Side-chain substitutions in a minibinder against an SRPBCC domain-containing protein

The target was an SRPBCC domain-containing protein from Actinomycetes.

Target sequence: MRIIDTSVVVAAPVDVVWRTLLDFGAYPLWNPFIVSISGAAVVGARLTVRIRPPGGRAMTFTPTVRAVEPGRRLSWRGAAPVPGLFAGVHEFVLDADGDRTVVGHRERFTGLLVPLLRGTLDRTARGFVECNEALRARAGTRPAGPAAGV

Starting binder sequence: LEEELEKLKSWIKRVFSDDDDDLDEETRAELFEQFKEMLRKILRRLRRSRSSKKSSKSGSEAARARALREFIRFFAQFLDALEEEEEEERRRRQ

Predicted structure:
């Protein structure tokens, strides 16, 4: 079993961060790790997720949505087509902190293939950090307009 | 097809989950290469079967065709990841 567990503080209210995470169509514009994601953010729906770990090849997964709890938690689970080989539960957890948001970003990997992929999972962990910083920049700099001042 | 998958799972369990402490580095490396070659052969067979086939089907064959495509995608990506592990290993030694 391998756990990747990261966090970032975003200078934006939780509802702004949540909408940013759910706007799947915009991911190619800002997310260097989750380079595309499509499908419905509805429990039980199947997503198509393309990831690119730093220095690695892009990979495509078709996980199933596990949780969509507005302003709190977004989670999906992907697994190899052969039971027991490989599975991951990917999760974003949001905690409001005044006008800021603490974002927990983690994934738990299980299966027989996990020990064979240590380097790939280490790169994936660095990818989570890149994703977190991109989320911070995307959501934390969402101005109403530069000169509007309102 | 299902038989091939169960064979693969049994082989992985035997080689990578039990008695690894009893194997020297050279033997472990050879078994790992055999594992990769077995995956390549399975993948080539499945791709050839898919491309050379005219559609013959029963009611449940569509579900099996989808499972086959997902199997091919997973293993192709897994083989790529294993090659990246080997490249990473070489770079670390330099």
């Amino acid at each position: 079993m391998r756990i990747i567990d990261t966090s970032v503080v975003v200078a934006a209210p939780v509802d702004v961060v949540w909408r940013t995470l759910l706007d799947f169509g915009a991911y190619p514009l800002w997310n260097p790790f989750i380079v595309s994601i499509s499908g419905a953010a509805v429990v039980g729906a199947r997503l198509t997720v393309r990831i690119r770990p730093p220095g690695g090849r892009a990979m495509t997964f078709t996980p199933t949505v596990r949780a969509v709890e507005p302003g709190r938690r977004l989670s999906w689970r992907g697994a190899a087509p052969v039971p027991g080989l490989f599975a991951g539960v990917h999760e974003f957890v949001l905690d409001a902190d005044g006008d800021r948001t603490v974002v927990g970003h983690r994934e738990r990997f299980t299966g027989l293939l996990v020990p064979l992929l240590r380097g790939t999972l280490d790169r994936t962990a660095r990818g989570f950090v890149e994703c977190n910083e991109a989320l911070r920049a995307r959501a934390g700099t969402r101005p109403a307009g530069p000169a509007a001042g309102v | 097809l299902e038989e091939e998958l169960e064979k693969l799972k049994s082989w992985i369990k035997r080689v990578f989950s039990d008695d690894d402490d009893d194997l020297d580095e050279e033997t472990r490396a050879e078994l790992f290469e055999q594992f990769k070659e077995m995956l390549r052969k399975i993948l080539r067979r499945l791709r050839r079967s898919r491309s050379s086939k005219k559609s013959s089907k029963s009611g449940s064959e569509a579900a099996r065709a989808r499972a086959l495509r997902e199997f091919i995608r997973f293993f192709a990506q897994f083989l790529d990841a294993l090659e990246e592990e080997e490249e990473e290993e070489r770079r670390r030694r330099q």

All structures and binding effects described here were computed, and none was measured.

The first candidate placed leucine at the binder's Phe74 and Glu85 and histidine at Phe75, and was predicted to be strongly deleterious. Phe74 had rested against the target's Ala80, Pro81, Phe86 and Leu113, Phe75 had grazed target Leu85, and Glu85 had hydrogen-bonded to target Gly119 and Thr120. No reliable complex emerged, so the damage could not be apportioned. The starting sequence remained the working design.

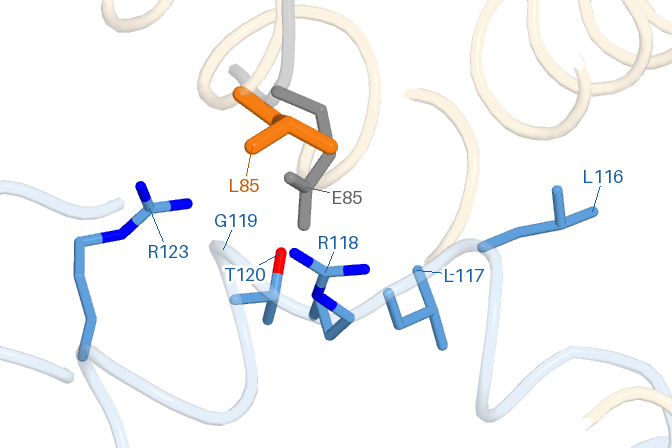
Leucine (orange) in place of binder Glu85 (gray), with target residues Leu116 to Thr120 and Arg123 in blue. Throughout, dashed lines are the polar contacts of just the one model drawn; the description keeps to bonds found in a majority of the models.

Glycine in place of Phe74, with tyrosine in place of Glu88, was predicted to weaken binding greatly. Again the binder could not be placed with confidence. Glycine removed the ring from its hydrophobic site, and tyrosine removed the charge that had paired with target Arg123. Both rejected candidates lacked Phe74, which suggested, without isolating it, that this ring was an anchor.

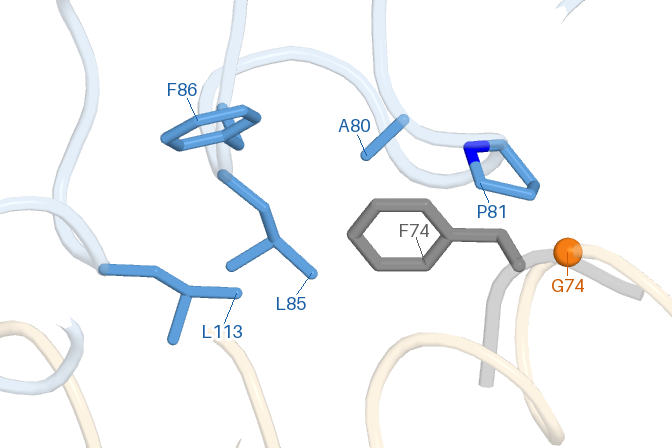
Glycine in place of binder Phe74, with target Ala80, Pro81, Leu85, Phe86 and Leu113.

Methionine in place of both Phe35 and Glu85 gave a better predicted binder. Met35, in the second helix, kept the contact with target Leu116. Met85, in the third, gave up the glutamate's hydrogen bonds but lay against target Leu117, Gly119 and Thr120. Meanwhile, binder Phe78 reached target Leu116, and Phe74 exchanged target Phe86 for Leu85. Flexible nonpolar chains may have suited this leucine-rich surface. Both methionines entered the working design.

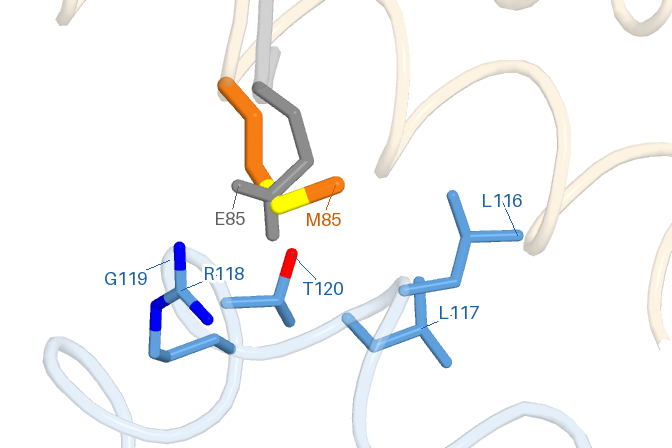
Methionine in place of binder Glu85, with target Leu116 to Thr120.

The next candidate carried lysine in place of Met35, tyrosine in place of Phe71 and glycine in place of Asp80, and was inferior by the score. Tyr71 touched target Val82 as well as Pro81, but Lys35 left target Leu116, and Gly80 lost the salt bridge to target Arg57. A charge was probably a poor partner for leucine, and glycine tends to destabilize helices. None was kept.

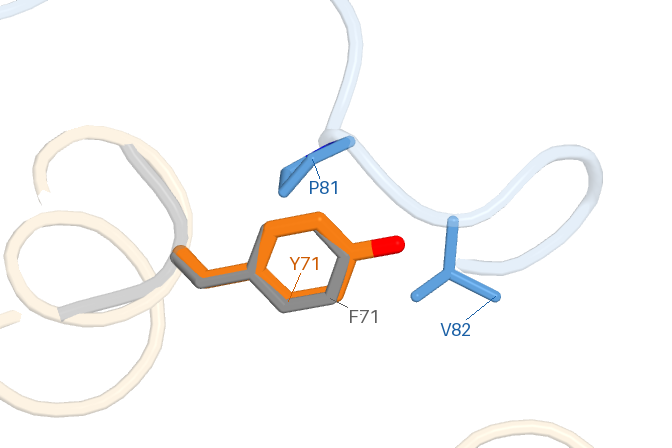
Tyrosine in place of binder Phe71, with target Pro81 and Val82.

Proline in place of Glu83 and lysine in place of Arg92 were together predicted to be highly deleterious, and were discarded. Glu83 had only brushed target Arg57, and Arg92 had no lasting partner, yet the candidate yielded no dependable bound structure. Proline lacks the amide hydrogen needed within a helix, so it may have distorted the third helix, which carried much of the interface.

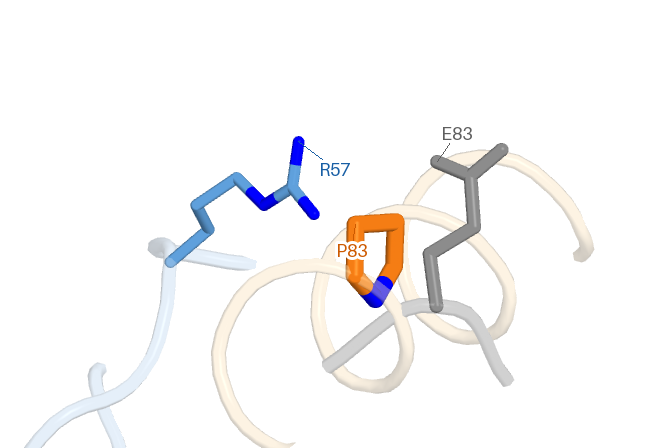
Proline in place of binder Glu83, superimposed on the earlier design's pose, with target Arg57.

Proline in place of Leu23, histidine in place of Arg73 and leucine in place of Phe78 were jointly predicted to strengthen binding. This proline sat in a loop and, like the leucine before it, made no regular target contact. Whereas Arg73 had simply leaned on target Thr60, His73 hydrogen-bonded to its backbone. Leu78 retained target Leu113 and Leu117 while releasing Leu116. The new hydrogen bond was a plausible source of the gain, although no substitution was tested alone. All three were carried forward.

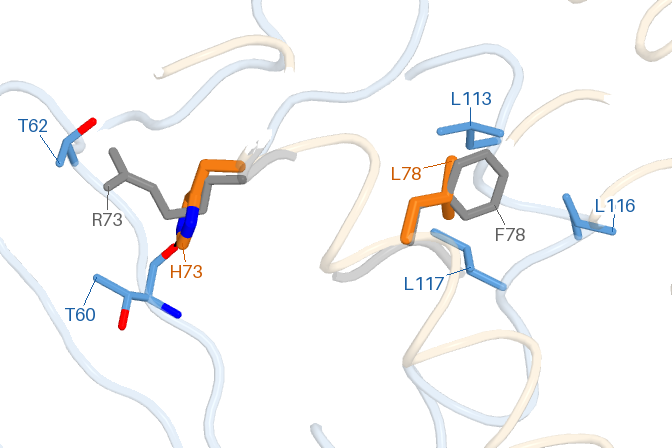
Leucine in place of binder Phe78 and histidine in place of Arg73, with target Thr60, Thr62, Leu113, Leu116 and Leu117.

Leucine in place of both Phe75 and Ala81 produced a far poorer predicted binder. In the working design, Phe75 lay against target Val82 and Leu85, and Leu75 held neither. Ala81 had sat at the edge of target Leu117 and Thr120. The larger Leu81 reached target Met59, but binder Leu78 and Met85 both lost target Leu117. Added bulk may have wedged the surfaces apart, compounding the loss of the ring. The pair was rejected.

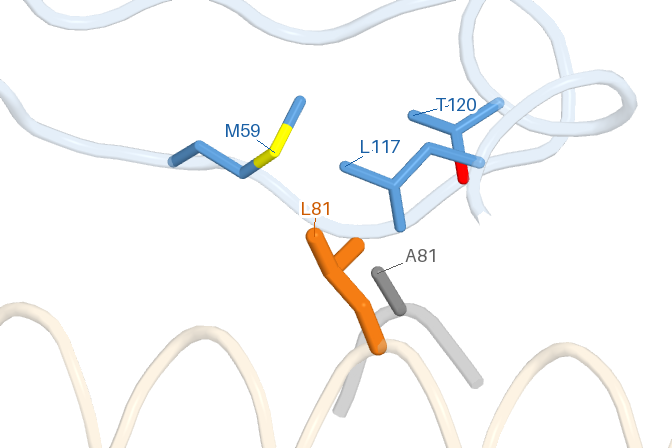
Leucine in place of binder Ala81, with target Met59, Leu117 and Thr120.

A candidate with tyrosine in place of Phe16, aspartate in place of Glu84 and glutamate in place of Met85 was predicted to be neutral. Tyr16 preserved the packing against target Pro115 and Leu116. Asp84 kept a salt bridge to target Arg57 but lost the one to Arg123, while Glu85 recovered its original hydrogen bonds. Gains and losses may have cancelled, and the working design stood.

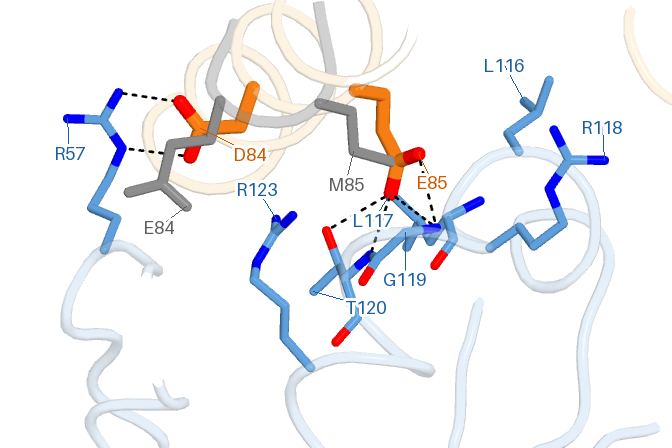
Glutamate in place of binder Met85 and aspartate in place of Glu84, with target Arg57, Leu116 to Thr120 and Arg123.

Tyrosine in place of Phe16, now paired with isoleucine in place of Leu5, was predicted to be beneficial. Both positions, in the first helix, kept their target partners: Val82 for Ile5, and Pro115 and Leu116 for Tyr16. Target Leu116 also gained contact with binder Met85 and lost it with Phe32. These small shifts did not clearly explain the improvement. Both substitutions joined the working design.

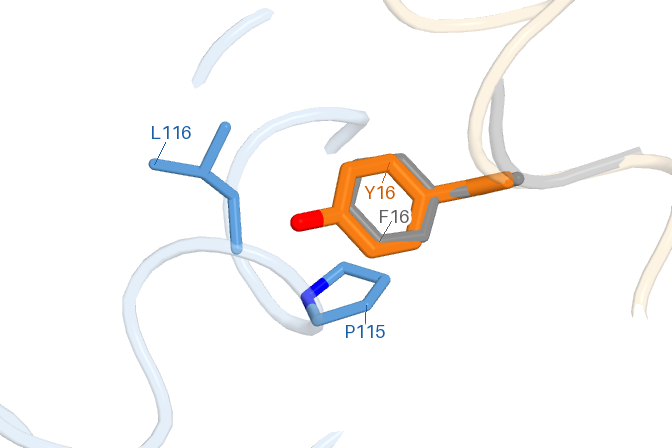
Tyrosine in place of binder Phe16, with target Pro115 and Leu116.

Phenylalanine in place of Asp80, aspartate in place of Glu84 and glutamate in place of Met85 were predicted to weaken binding. Phe80 rested on target Arg57 but could not replace the salt bridge, and Asp84 lost target Arg123. Although Glu85 regained its hydrogen bonds, binder Phe75 and Leu78 lost hydrophobic contacts. The two acidic substitutions had appeared in a neutral candidate, so suspicion fell on Phe80, though Tyr16 might have masked their cost there. None was retained.

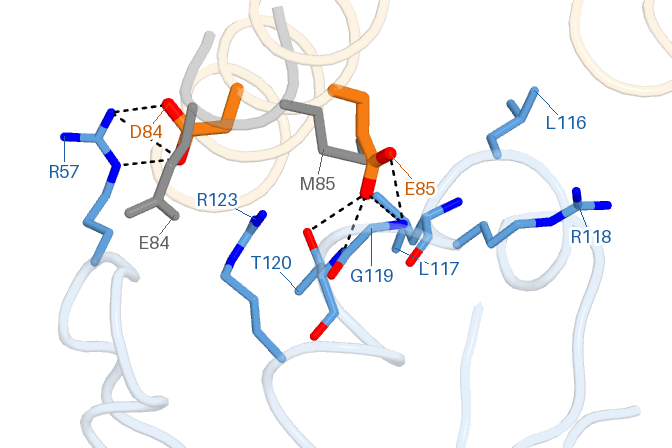
Glutamate in place of binder Met85 and aspartate in place of Glu84, beside target Arg57, Leu116 to Thr120 and Arg123.

Valine in place of Lys9 and serine in place of Gln94 left predicted binding about the same, and were not adopted. Lys9 had lain against target Leu112, which the shorter valine only skimmed, and the terminal residue had no stable partner in either form. Binder Phe75 also lost its target contacts, so those contacts alone seemed not to be decisive.

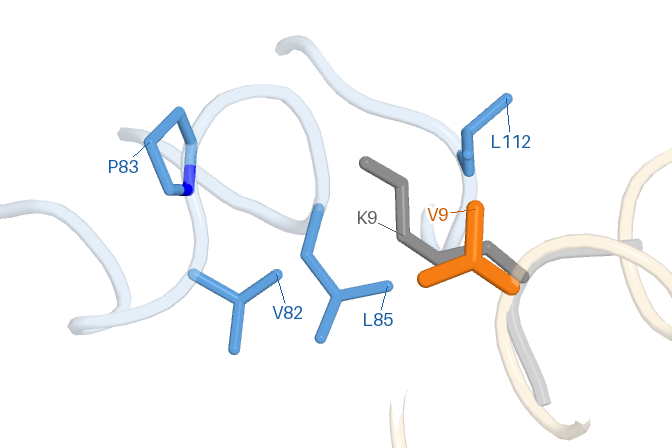
Valine in place of binder Lys9, with target Val82, Pro83, Leu85 and Leu112.

Isoleucine in place of both Asp22 and Leu31 was predicted to be neutral. Neither original residue had engaged the target consistently. Ile22, in a loop, just reached target Arg118, and Ile31, in the second helix, grazed target Leu116. Such glancing contacts probably buried too little surface to matter, and the working design was unchanged.

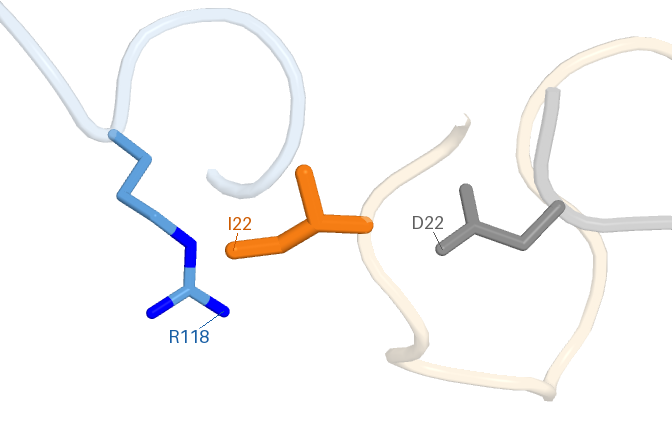
Isoleucine in place of binder Asp22, with the earlier binder superimposed on the new pose near target Arg118.

With aspartate in place of both Glu84 and Glu88, the next candidate was about equal by the score. Asp88 kept the salt bridge to target Arg123. Position 84 switched its salt bridge from that arginine to target Arg57, which lost its pairing with binder Glu87. The long, flexible arginines apparently accommodated shorter acids, but neither substitution was kept.

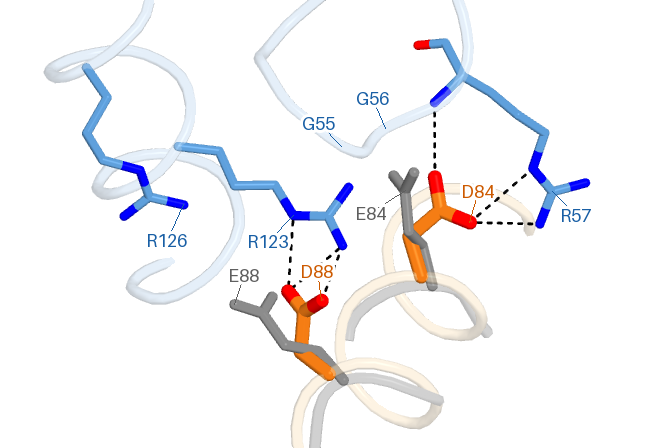
Aspartate in place of binder Glu84 and Glu88, with target Gly55 to Arg57, Arg123 and Arg126.

Valine in place of Met35, with isoleucine in place of Phe71, was predicted to be deleterious and was set aside. Ile71 still met target Pro81, but Val35 scarcely reached target Leu116, which also lost binder Met85 while gaining Leu31 and Phe32. Valine may have been too short, and both new residues were beta-branched, a shape that helices tend to disfavor.

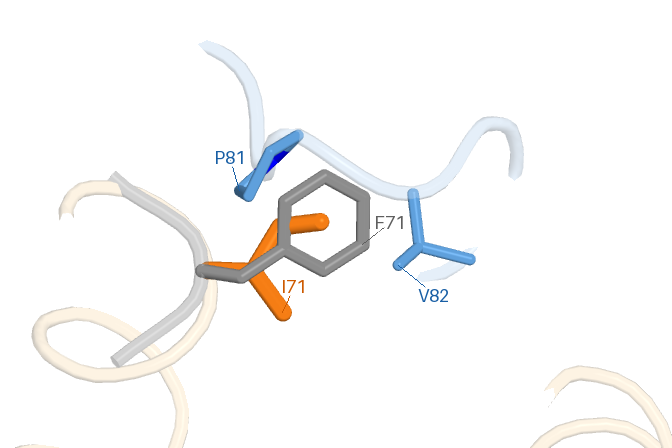
Isoleucine in place of binder Phe71, with target Pro81 and Val82.

Isoleucine in place of Asp22, combined with aspartate in place of Glu84 and Glu88, made no appreciable difference to predicted binding. Ile22 found no persistent partner, Asp84 again traded target Arg123 for a salt bridge to Arg57, and Asp88 stayed paired with Arg123. Charge seemed to matter more than length here. The substitutions were not carried forward.

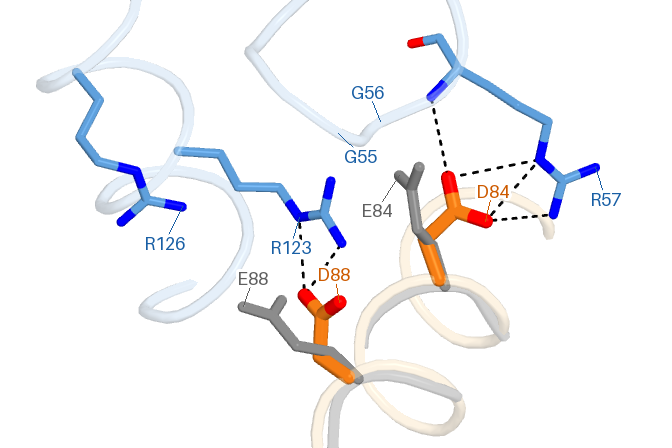
Aspartate in place of binder Glu84 and Glu88, beside target Arg57, Arg123 and Arg126.

The best design overall therefore carried Ile5, Tyr16, Pro23, Met35, His73, Leu78 and Met85. It was a far better predicted binder than the starting design, and its interface was modelled with confidence.

Final binder sequence: LEEEIEKLKSWIKRVYSDDDDDPDEETRAELFEQMKEMLRKILRRLRRSRSSKKSSKSGSEAARARALREFIHFFAQLLDALEEMEEEERRRRQ

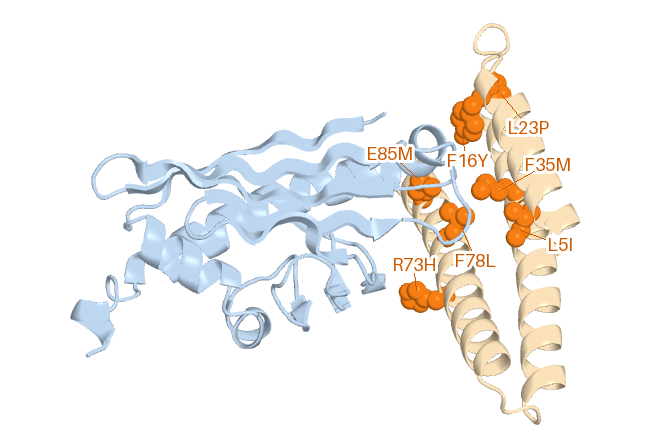
The final complex, with the target pale blue, the binder pale orange and the side chains that differ from the start as orange spheres.

Taken together, the predictions favored a binder whose third helix covered the target's hydrophobic patch, from Ala80 to Leu85 and from Leu112 to Leu117. The preferred binder residues were phenylalanines at 71, 74 and 75, leucine at 78, a small alanine at 81 and methionine at 85, supported from the other helices by Ile5, Tyr16 and the long, nonpolar Met35. At the polar edge, binder His73 and Gln77 hydrogen-bonded to the backbone of target Thr60, while acids at binder positions 80, 84 and 88 met target Arg57 and Arg123, with either acid serving at 84 and 88.

The predictions disfavored candidates that removed the binder's Phe74 or Phe75, put a charged or short residue at 35, removed the charge at 80, enlarged Ala81 or introduced proline into the third helix. Because every candidate combined substitutions, each of these single-position preferences remained an inference.